# Edits to a helical minibinder against a rubredoxin-like protein

The binder covers a surface made of several loops, the faces of neighboring helices and a tryptophan-rich C-terminal tail. This surface belongs to a rubredoxin-like domain-containing protein from Bacteroidota, and the binder is a helical miniprotein of 92 residues. All structures and changes in binding are computed by a model that judges predicted interfaces, and none is measured.

Target sequence: MTIASCFACGEFKVGAFTPCPACGNAPATLEQEAQSLALTDHYLAPEELEHVRQQAAVGQPIHIDPVFYEQLLQTLRDERTARANRPWWKFW

Starting binder: SEEVEALKEIFKRFLRELIRKFRRGEISSSQMKRRLREFLRFLIKYEKEIDEDDEDVKEMVRKMKNFLRRLYIFWERYDDEDILEILEDALD

A model of the two together, with the target as the first chain:
């Protein structure tokens, strides 16, 4: 069970790709999926998720490190295209 | 290189300990995620300290970070048992 902050409104939800119970948005593009993954308890501690929620509630933009965002976006693209010649977990 | 092999061994021991503890019920799914998050943060900090001439160490850290990003995408779609099976197969 993943705890996430909504990419659109910052409110907490269960699952990165699920519809937000507060605003109804779900990620619809790879870009929005990357933003949604960045805002999960996979990467953020509970206090960092709370900070995102609080910032969004007062109208501040949700900041995601651009290098980290691009890495997530590239990973999602690789998953979609099936570019690996072998199981991705056998990288060594 | 000797450095790459040491880094691989550190990561494998870390993953083996996580798997063992989770299967024994000693840590929760959320505690497992926390430890993976902490290890990813260690990799990011460690990467900044790698000599720019040590391309093989930098490449291995990049592969480890990519592995974790792909694991998290997979974890959004599959349950904890599927994750453990991936990790066990990666270590086999």
């Amino acid at each position: 069970m993943t705890i996430a902050s909504c990419f659109a409104c910052g409110e907490f939800k269960v699952g990165a790709f699920t519809p937000c119970p507060a605003c109804g948005n779900a990620p619809a593009t790879l870009e929005q999926e990357a933003q949604s993954l960045a805002l999960t308890d996979h990467y953020l501690a509970p206090e960092e998720l709370e900070h995102v929620r609080q910032q969004a509630a007062v109208g501040q933009p949700i900041h995601i490190d651009p290098v980290f965002y691009e890495q997530l976006l590239q990973t999602l693209r690789d998953e979609r295209t099936a570019r690996a010649n072998r199981p991705w977990w056998k990288f060594w | 290189s000797e450095e790459v092999e040491a880094l691989k061994e550190i990561f494998k021991r870390f993953l083996r300990e996580l798997i063992r503890k989770f299967r024994r019920g000693e840590i929760s799914s959320s505690q497992m995620k926390r430890r993976l998050r902490e290890f990813l943060r260690f990799l990011i900090k460690y990467e900044k300290e790698i000599d720019e001439d040590d391309e093989d160490v930098k490449e291995m850290v990049r592969k480890m970070k990519n592995f974790l990003r792909r694991l998290y995408i997979f974890w959004e779609r599959y349950d904890d048992e599927d994750i453990l099976e991936i990790l066990e197969d990666a270590l086999d």

Each mutant carries three script-chosen edits to the baseline, the best binder so far, so an outcome belongs to the edits as a group. Edited positions are always the binder's.

## The target's H42 loop and neighboring helices

Mutant 1 combines N to M at position 66, Y to L at position 72 and E to T at position 76, all in helix 3, and ranks far lower than the baseline. Originally, N66 grazes target T75, Y72 rests on target H42 and Y43, and E76 hydrogen-bonds to target T2, H42 and the A16 backbone. The mutant has no reliable placement, but threonine is plausibly too short to keep the glutamate's bonds.

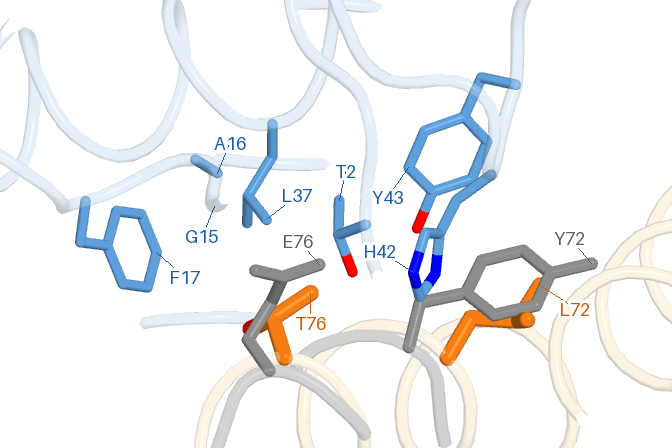
E to T at position 76 and Y to L at position 72, with old side chains gray, new ones orange, and target residues including T2, H42 and Y43 blue. Dashes in these pictures mark polar contacts in a single prediction; the discussion ignores those that don't recur across predictions.

Mutant 2, with R to I at position 69, R to M at position 70 and L to Y at position 71, is predicted to bind much worse. I69 gains a backbone hydrogen bond to target Y43 but loses arginine's bond to target T75 and contact with Q71. M70 keeps target T75 and W88 and adds E79, while Y71 only brushes the W88 that leucine lay against. Binder K33 also loses its bond to target T2. These losses may outweigh the gains.

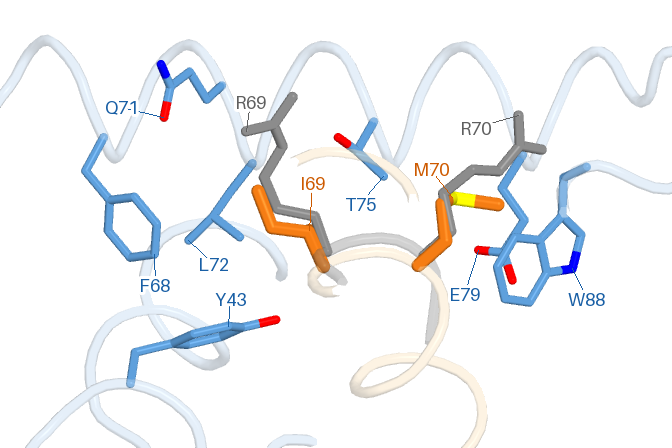
R to I at position 69 and R to M at position 70, near target Y43, T75 and W88.

In mutant 3, N to S at position 66, R to L at position 69 and Y to L at position 72 come out far behind in the prediction. Leucine cannot reproduce the side-chain bond from R69 to target T75, or the aromatic face that Y72 offers target H42 and Y43. Without a dependable complex, the cause remains open.

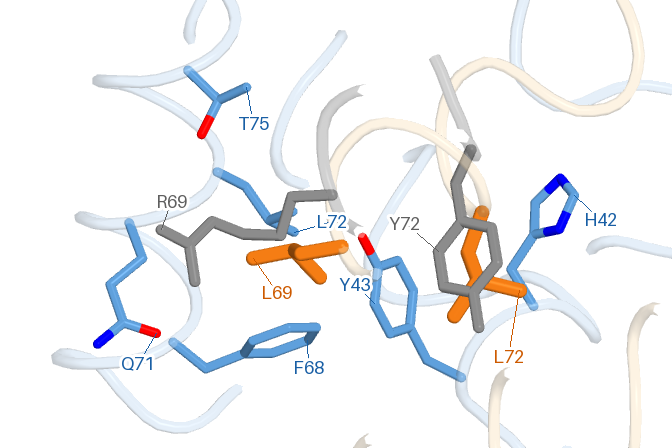
R to L at position 69 and Y to L at position 72, overlaid on the baseline pose beside target H42, Y43 and T75.

Mutant 4 carries N to S at position 66, E to Y at position 76 and I to E at position 86, and is far inferior by the score. Its placement is uncertain. Tyrosine may fit poorly where E76 bonds to target T2 and H42, and E86 in helix 4 puts a charge where isoleucine meets target W88 and W89.

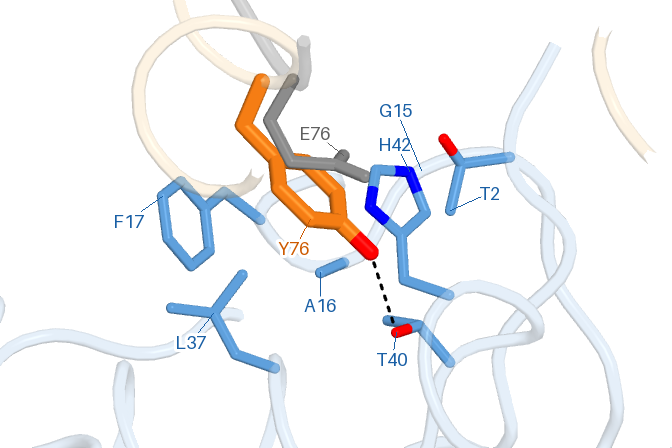
E to Y at position 76, among target T2, A16, F17 and H42.

For mutant 5, K to E at position 12, R to N at position 37 and I to V at position 86 are predicted to be strongly deleterious. In the baseline, K12 and I86 touch the target's tail, while R37 in helix 2 bonds to the target D41 backbone and lies along H42 to A45. No credible complex emerges, though asparagine probably cannot span that loop as arginine does.

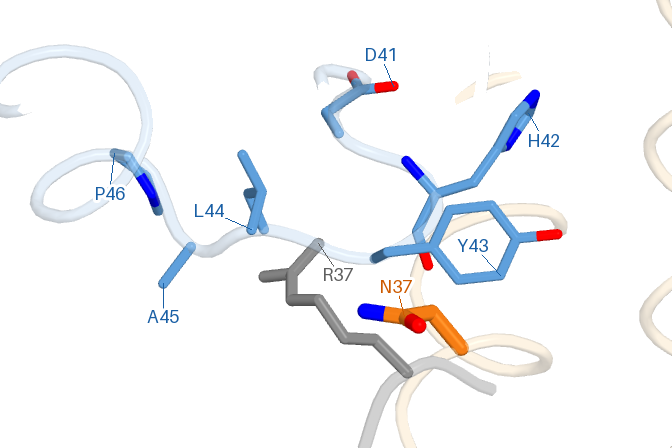
R to N at position 37, beside target D41 through P46.

Mutant 6 brings together L to Y at position 71, E to Y at position 76 and I to F at position 86, and ranks much lower. The model cannot dock it with confidence. The carboxylate that bonds to target T2 and H42 is again absent, and rings may crowd target W88 where L71 and I86 fit. The starting design remains the baseline.

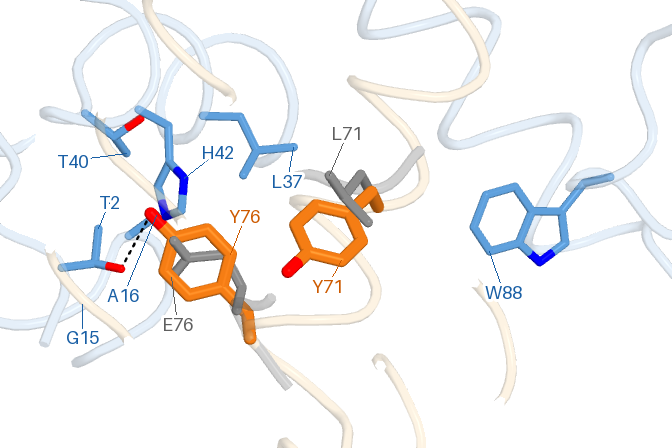
E to Y at position 76 and L to Y at position 71, with target T2, H42 and W88.

## The aromatic tail and the face of binder helix 3

Mutant 7, with I to V at position 19, F to V at position 74 and A to L at position 90, is predicted to bind better. Position 19 has no steady target contact in either form, and V74 retains phenylalanine's contact with target W88. A90 touches target W89 and makes a backbone hydrogen bond to W92, whereas L90 lacks that bond but nestles against W89, F91 and W92. Fuller hydrophobic coverage of the tail is a plausible source of the gain. Binder M60, R69 and I73 also add packing against target W92, T75 and E79, respectively. All three edits enter the baseline.

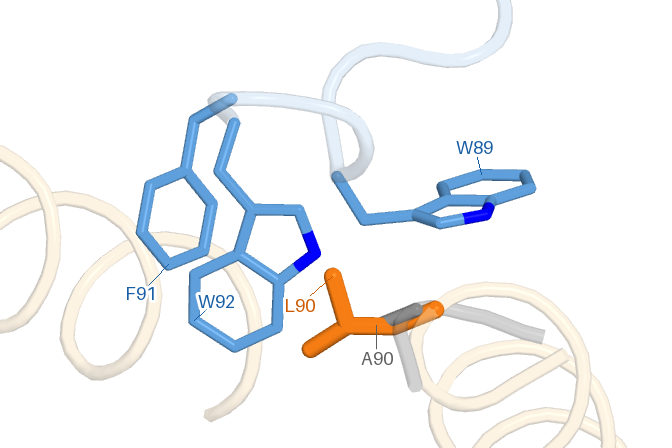
A to L at position 90, with target W89, F91 and W92.

In mutant 8, K to T at position 8, Y to E at position 72 and E to D at position 76 come out far behind in the prediction. There is no trustworthy pose. Baseline K8 lies on target W92, while Y72 and E76 both meet target H42. Aspartate keeps the charge at 76 but may lack the reach, and a second acid nearby could be costly to bury.

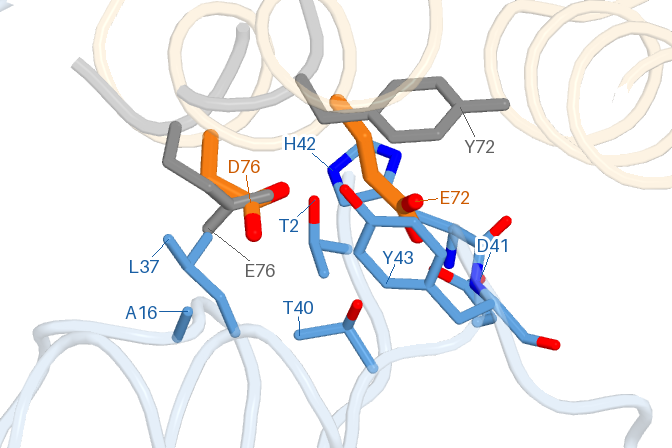
E to D at position 76 and Y to E at position 72, superposed on the baseline pose near target T2, H42 and Y43.

Mutant 9 has K to R at position 63, R to L at position 69 and Y to F at position 72, and is predicted to be roughly neutral. R63 keeps lysine's contact with target F91 and adds a bond to its backbone. L69 trades the hydrogen bond to target T75 for a backbone bond to Y43, and F72 preserves the packing on target H42 and Y43. Neither arginine at 69 nor the hydroxyl at 72 appears essential here. The edits are not retained.

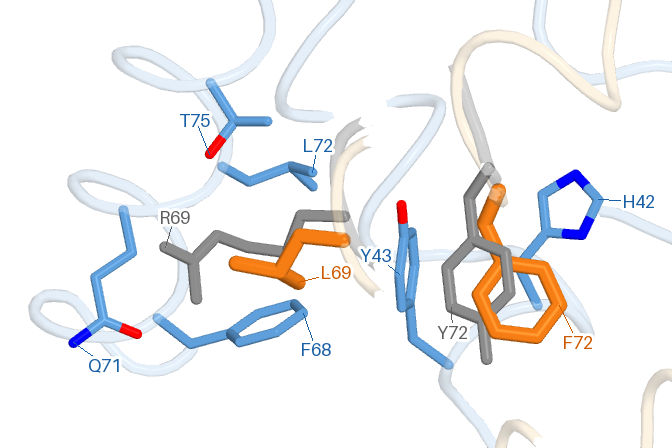
R to L at position 69 and Y to F at position 72, with target H42, Y43, F68 and T75.

Mutant 10 combines K to R at position 12, R to H at position 37 and D to W at position 89, and is far inferior by the score. Its binding mode is unresolved. Histidine may not match the reach of R37 along the target's H42 loop, and tryptophan removes the acid of D89, which hydrogen-bonds to target W89 and pairs with target K90.

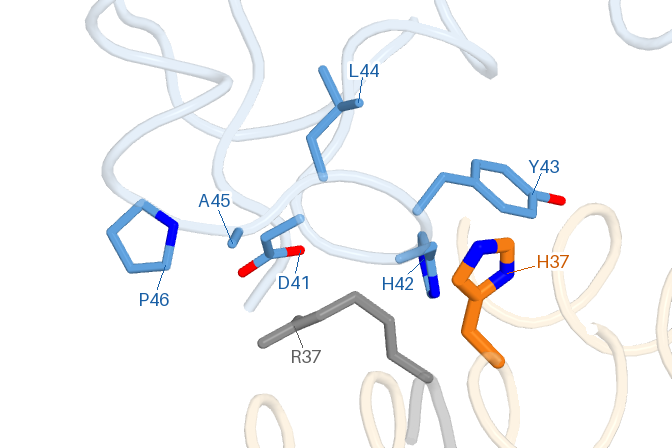
R to H at position 37, alongside target D41 through P46.

With I to W at position 73, V to K at position 74 and R to Y at position 77, mutant 11 ranks far lower. Baseline I73 sits among target L37, T75, L76 and E79, V74 touches target W88, and R77 forms a salt bridge with target E33. Excess bulk, a charge against tryptophan and a lost ion pair could each contribute, but no reliable structure distinguishes them.

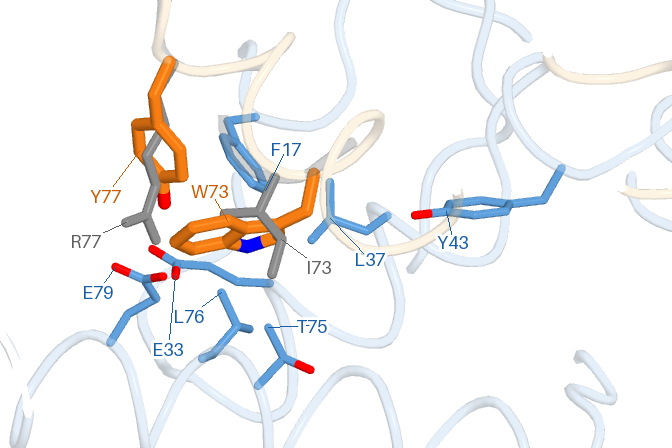
R to Y at position 77 and I to W at position 73, near target E33, L37 and T75.

Mutant 12 carries R to A at position 41, R to E at position 69 and W to Y at position 75, and is predicted to bind much worse. It finds no convincing pose. Alanine cannot keep the salt bridge from R41 to target E48, and E69 reverses a charge beside target Q71, L72 and T75. The replacement of W75, which touches target H42, is chemically milder.

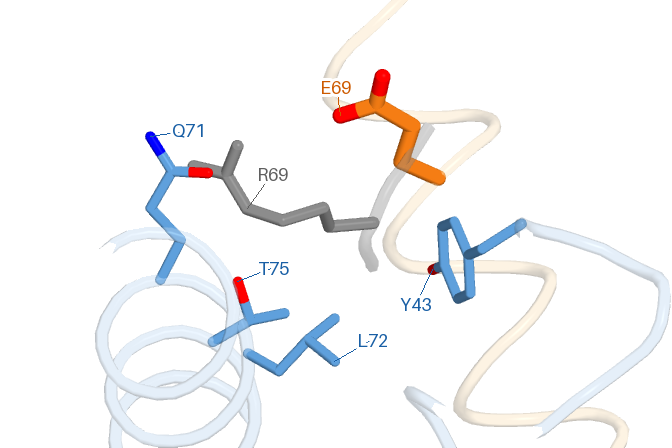
R to E at position 69, with target Y43, Q71, L72 and T75.

In mutant 13, F to L at position 11, E to L at position 76 and I to Y at position 86 are predicted to be strongly deleterious. F11 and I86 support the target's aromatic tail in the baseline. The new contacts are uncertain, but a leucine side chain cannot accept the hydrogen bonds that E76 receives from the target, a likely cost.

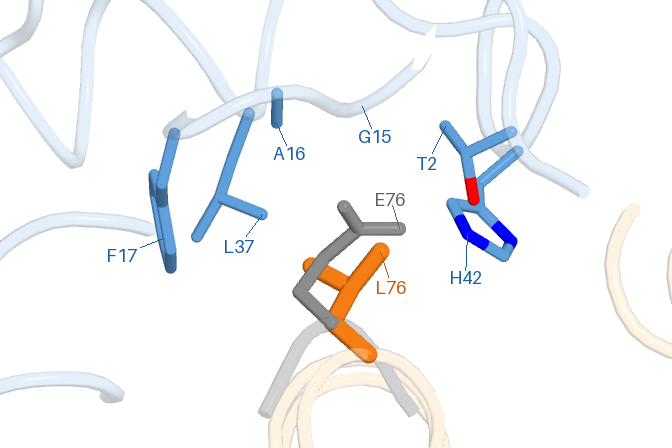
E to L at position 76, among target T2, A16, F17 and H42.

Mutant 14, with K to I at position 12, Y to M at position 72 and L to V at position 90, falls far behind in the prediction. K12 and L90 both touch target W92 beforehand, and Y72 meets target H42 and Y43. Valine may cover the tail less well than leucine, but with no secure pose the size of the drop is unexplained.

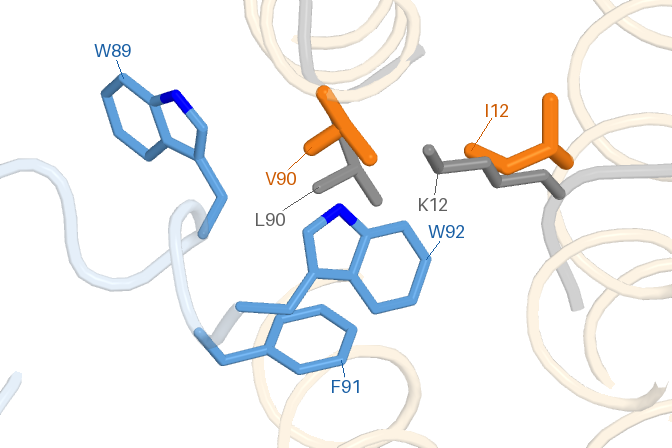
L to V at position 90 and K to I at position 12, beside target W89, F91 and W92.

Mutant 15 joins K to I at position 8, M to F at position 60 and M to Q at position 64, and ranks about level with the baseline. I8 and F60 maintain contact with target W92, while binder positions 60, 64 and 90 lose target F91. Some packing around F91 thus seems dispensable. The baseline is unchanged.

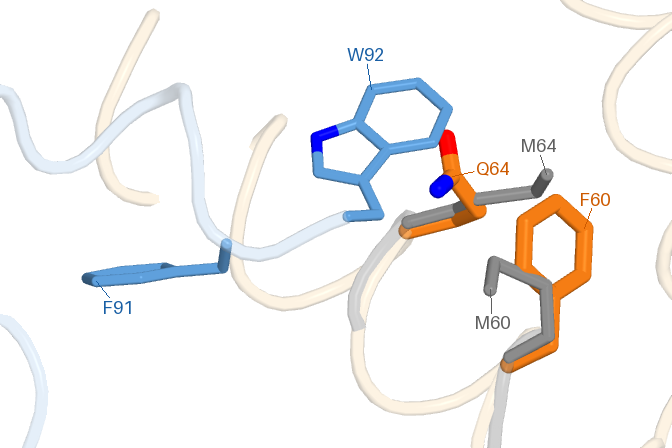
M to F at position 60 and M to Q at position 64, with target F91 and W92.

## The region around target Y43 and the interface margins

Mutant 16 has K to G at position 63, R to E at position 69 and Y to W at position 72, and is much inferior by the score. It cannot be placed reliably. Glycine removes the side chain lying on target F91, E69 again reverses the charge near target T75, and tryptophan may be too large against target H42 and Y43.

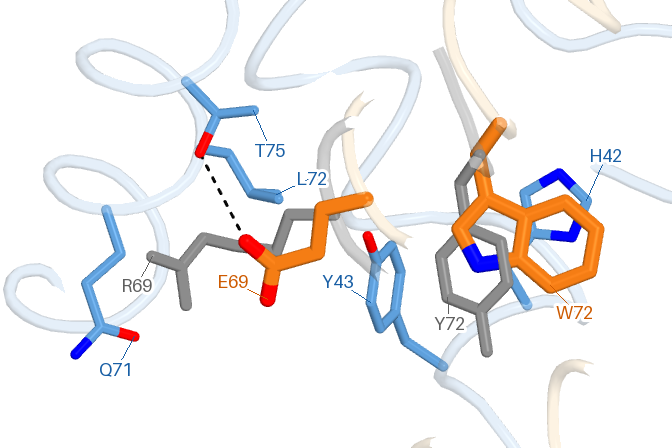
R to E at position 69 and Y to W at position 72, near target H42, Y43 and T75.

Mutant 17 has R to K at position 41, Y to G at position 72 and I to V at position 73, and is superior by the score. K41 keeps the salt bridge with target E48 but loses arginine's bond to the Y43 backbone. G72 exchanges ring packing for a backbone hydrogen bond to target H42. V73 still touches target L37 and T75, releases L76 and E79, and bonds through its backbone to Y43. Binder R69 also gains a backbone bond to target Y43 while losing T75. Smaller side chains may let helix 3 settle closer to the loop, offsetting glycine's usual cost in a helix. These edits are carried forward.

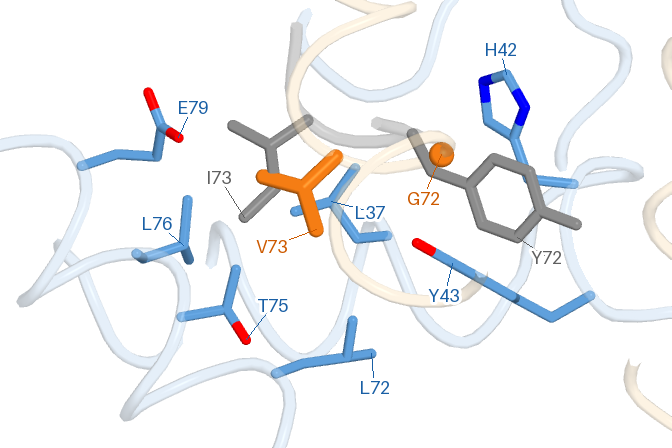
I to V at position 73 and Y to G at position 72, with target L37, H42, Y43 and T75.

In mutant 18, E to R at position 59, K to L at position 63 and Y to E at position 78 leave predicted binding about the same. Position 59 makes no steady contact, and loop position 78 gives up only a glancing touch on target E79. L63 meets target F91 as lysine does, suggesting that a hydrocarbon chain suffices. The edits are not kept.

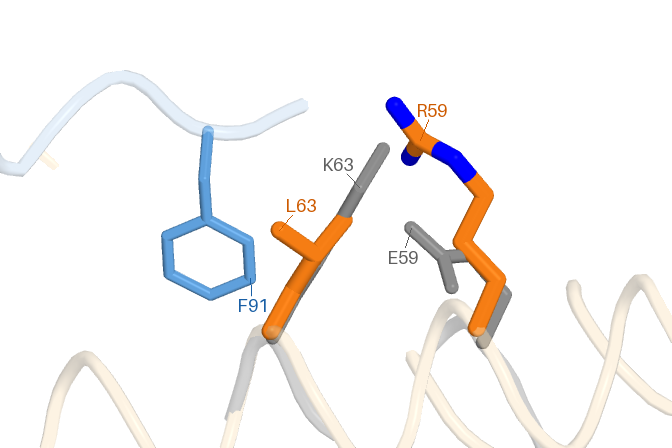
K to L at position 63 and E to R at position 59, with target F91.

Mutant 19 combines S to E at position 30, M to L at position 60 and R to K at position 70, and ranks lower. Unlike serine, E30 brings a negative charge near target D41. L60 only skims target F91 and W92, which methionine covers, and K70 keeps target W88 but loses T75 and the salt bridge with E79. The bond from binder G72 to target H42 also disappears. Repulsion and looser packing may both contribute, and the baseline stands.

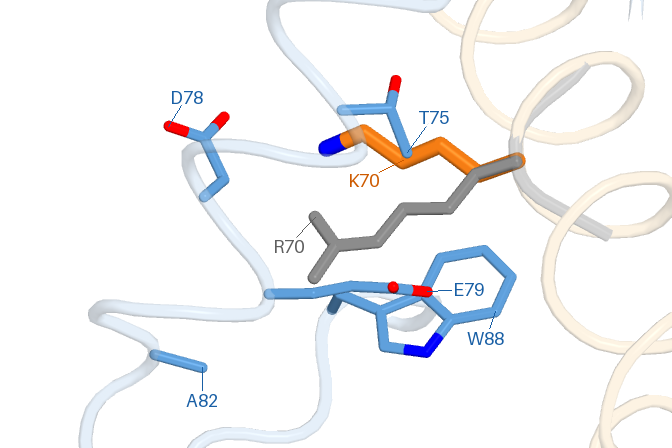
R to K at position 70, near target T75, E79 and W88.

## The whole interface

The best design is mutant 17, which also inherits the edits of mutant 7. It ranks far higher than the starting binder, and its interface is predicted with confidence.

Final binder: SEEVEALKEIFKRFLRELVRKFRRGEISSSQMKRRLREFLKFLIKYEKEIDEDDEDVKEMVRKMKNFLRRLGVVWERYDDEDILEILEDLLD

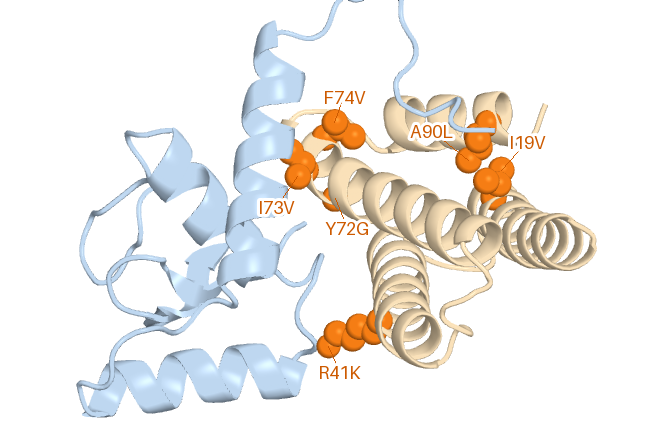
The final complex, with the target pale blue, the binder pale orange and side chains that differ from the start as orange spheres.

Around the target's H42 loop, the predictions favor long polar side chains on either side of a closely fitting helix. Binder E76 bonds to target T2, A16 and H42, R37 lies along the loop, and a positive residue at 41 pairs with target E48. Every mutant replacing E76 or R37 ranks far lower, although other edits always accompany the change. Glycine at 72 with valine at 73 is favored, alongside lysine at 41, and allows backbone bonds to target H42 and Y43. Tyrosine and phenylalanine are also tolerated at 72, whereas leucine, methionine, glutamate and tryptophan occur only in low-ranking mutants.

At the target's aromatic tail, the predictions favor a hydrophobic bed of binder F11, M60, F67, V74, I86 and L90, with some latitude at positions 60, 63 and 64. Binder D89, R70 and R77 supply charges complementary to target K90, E79 and E33. With the caution that no edit is tested alone, the predictions argue against replacing I86, placing large rings at 71 or 73, or introducing acids at 30 or 69.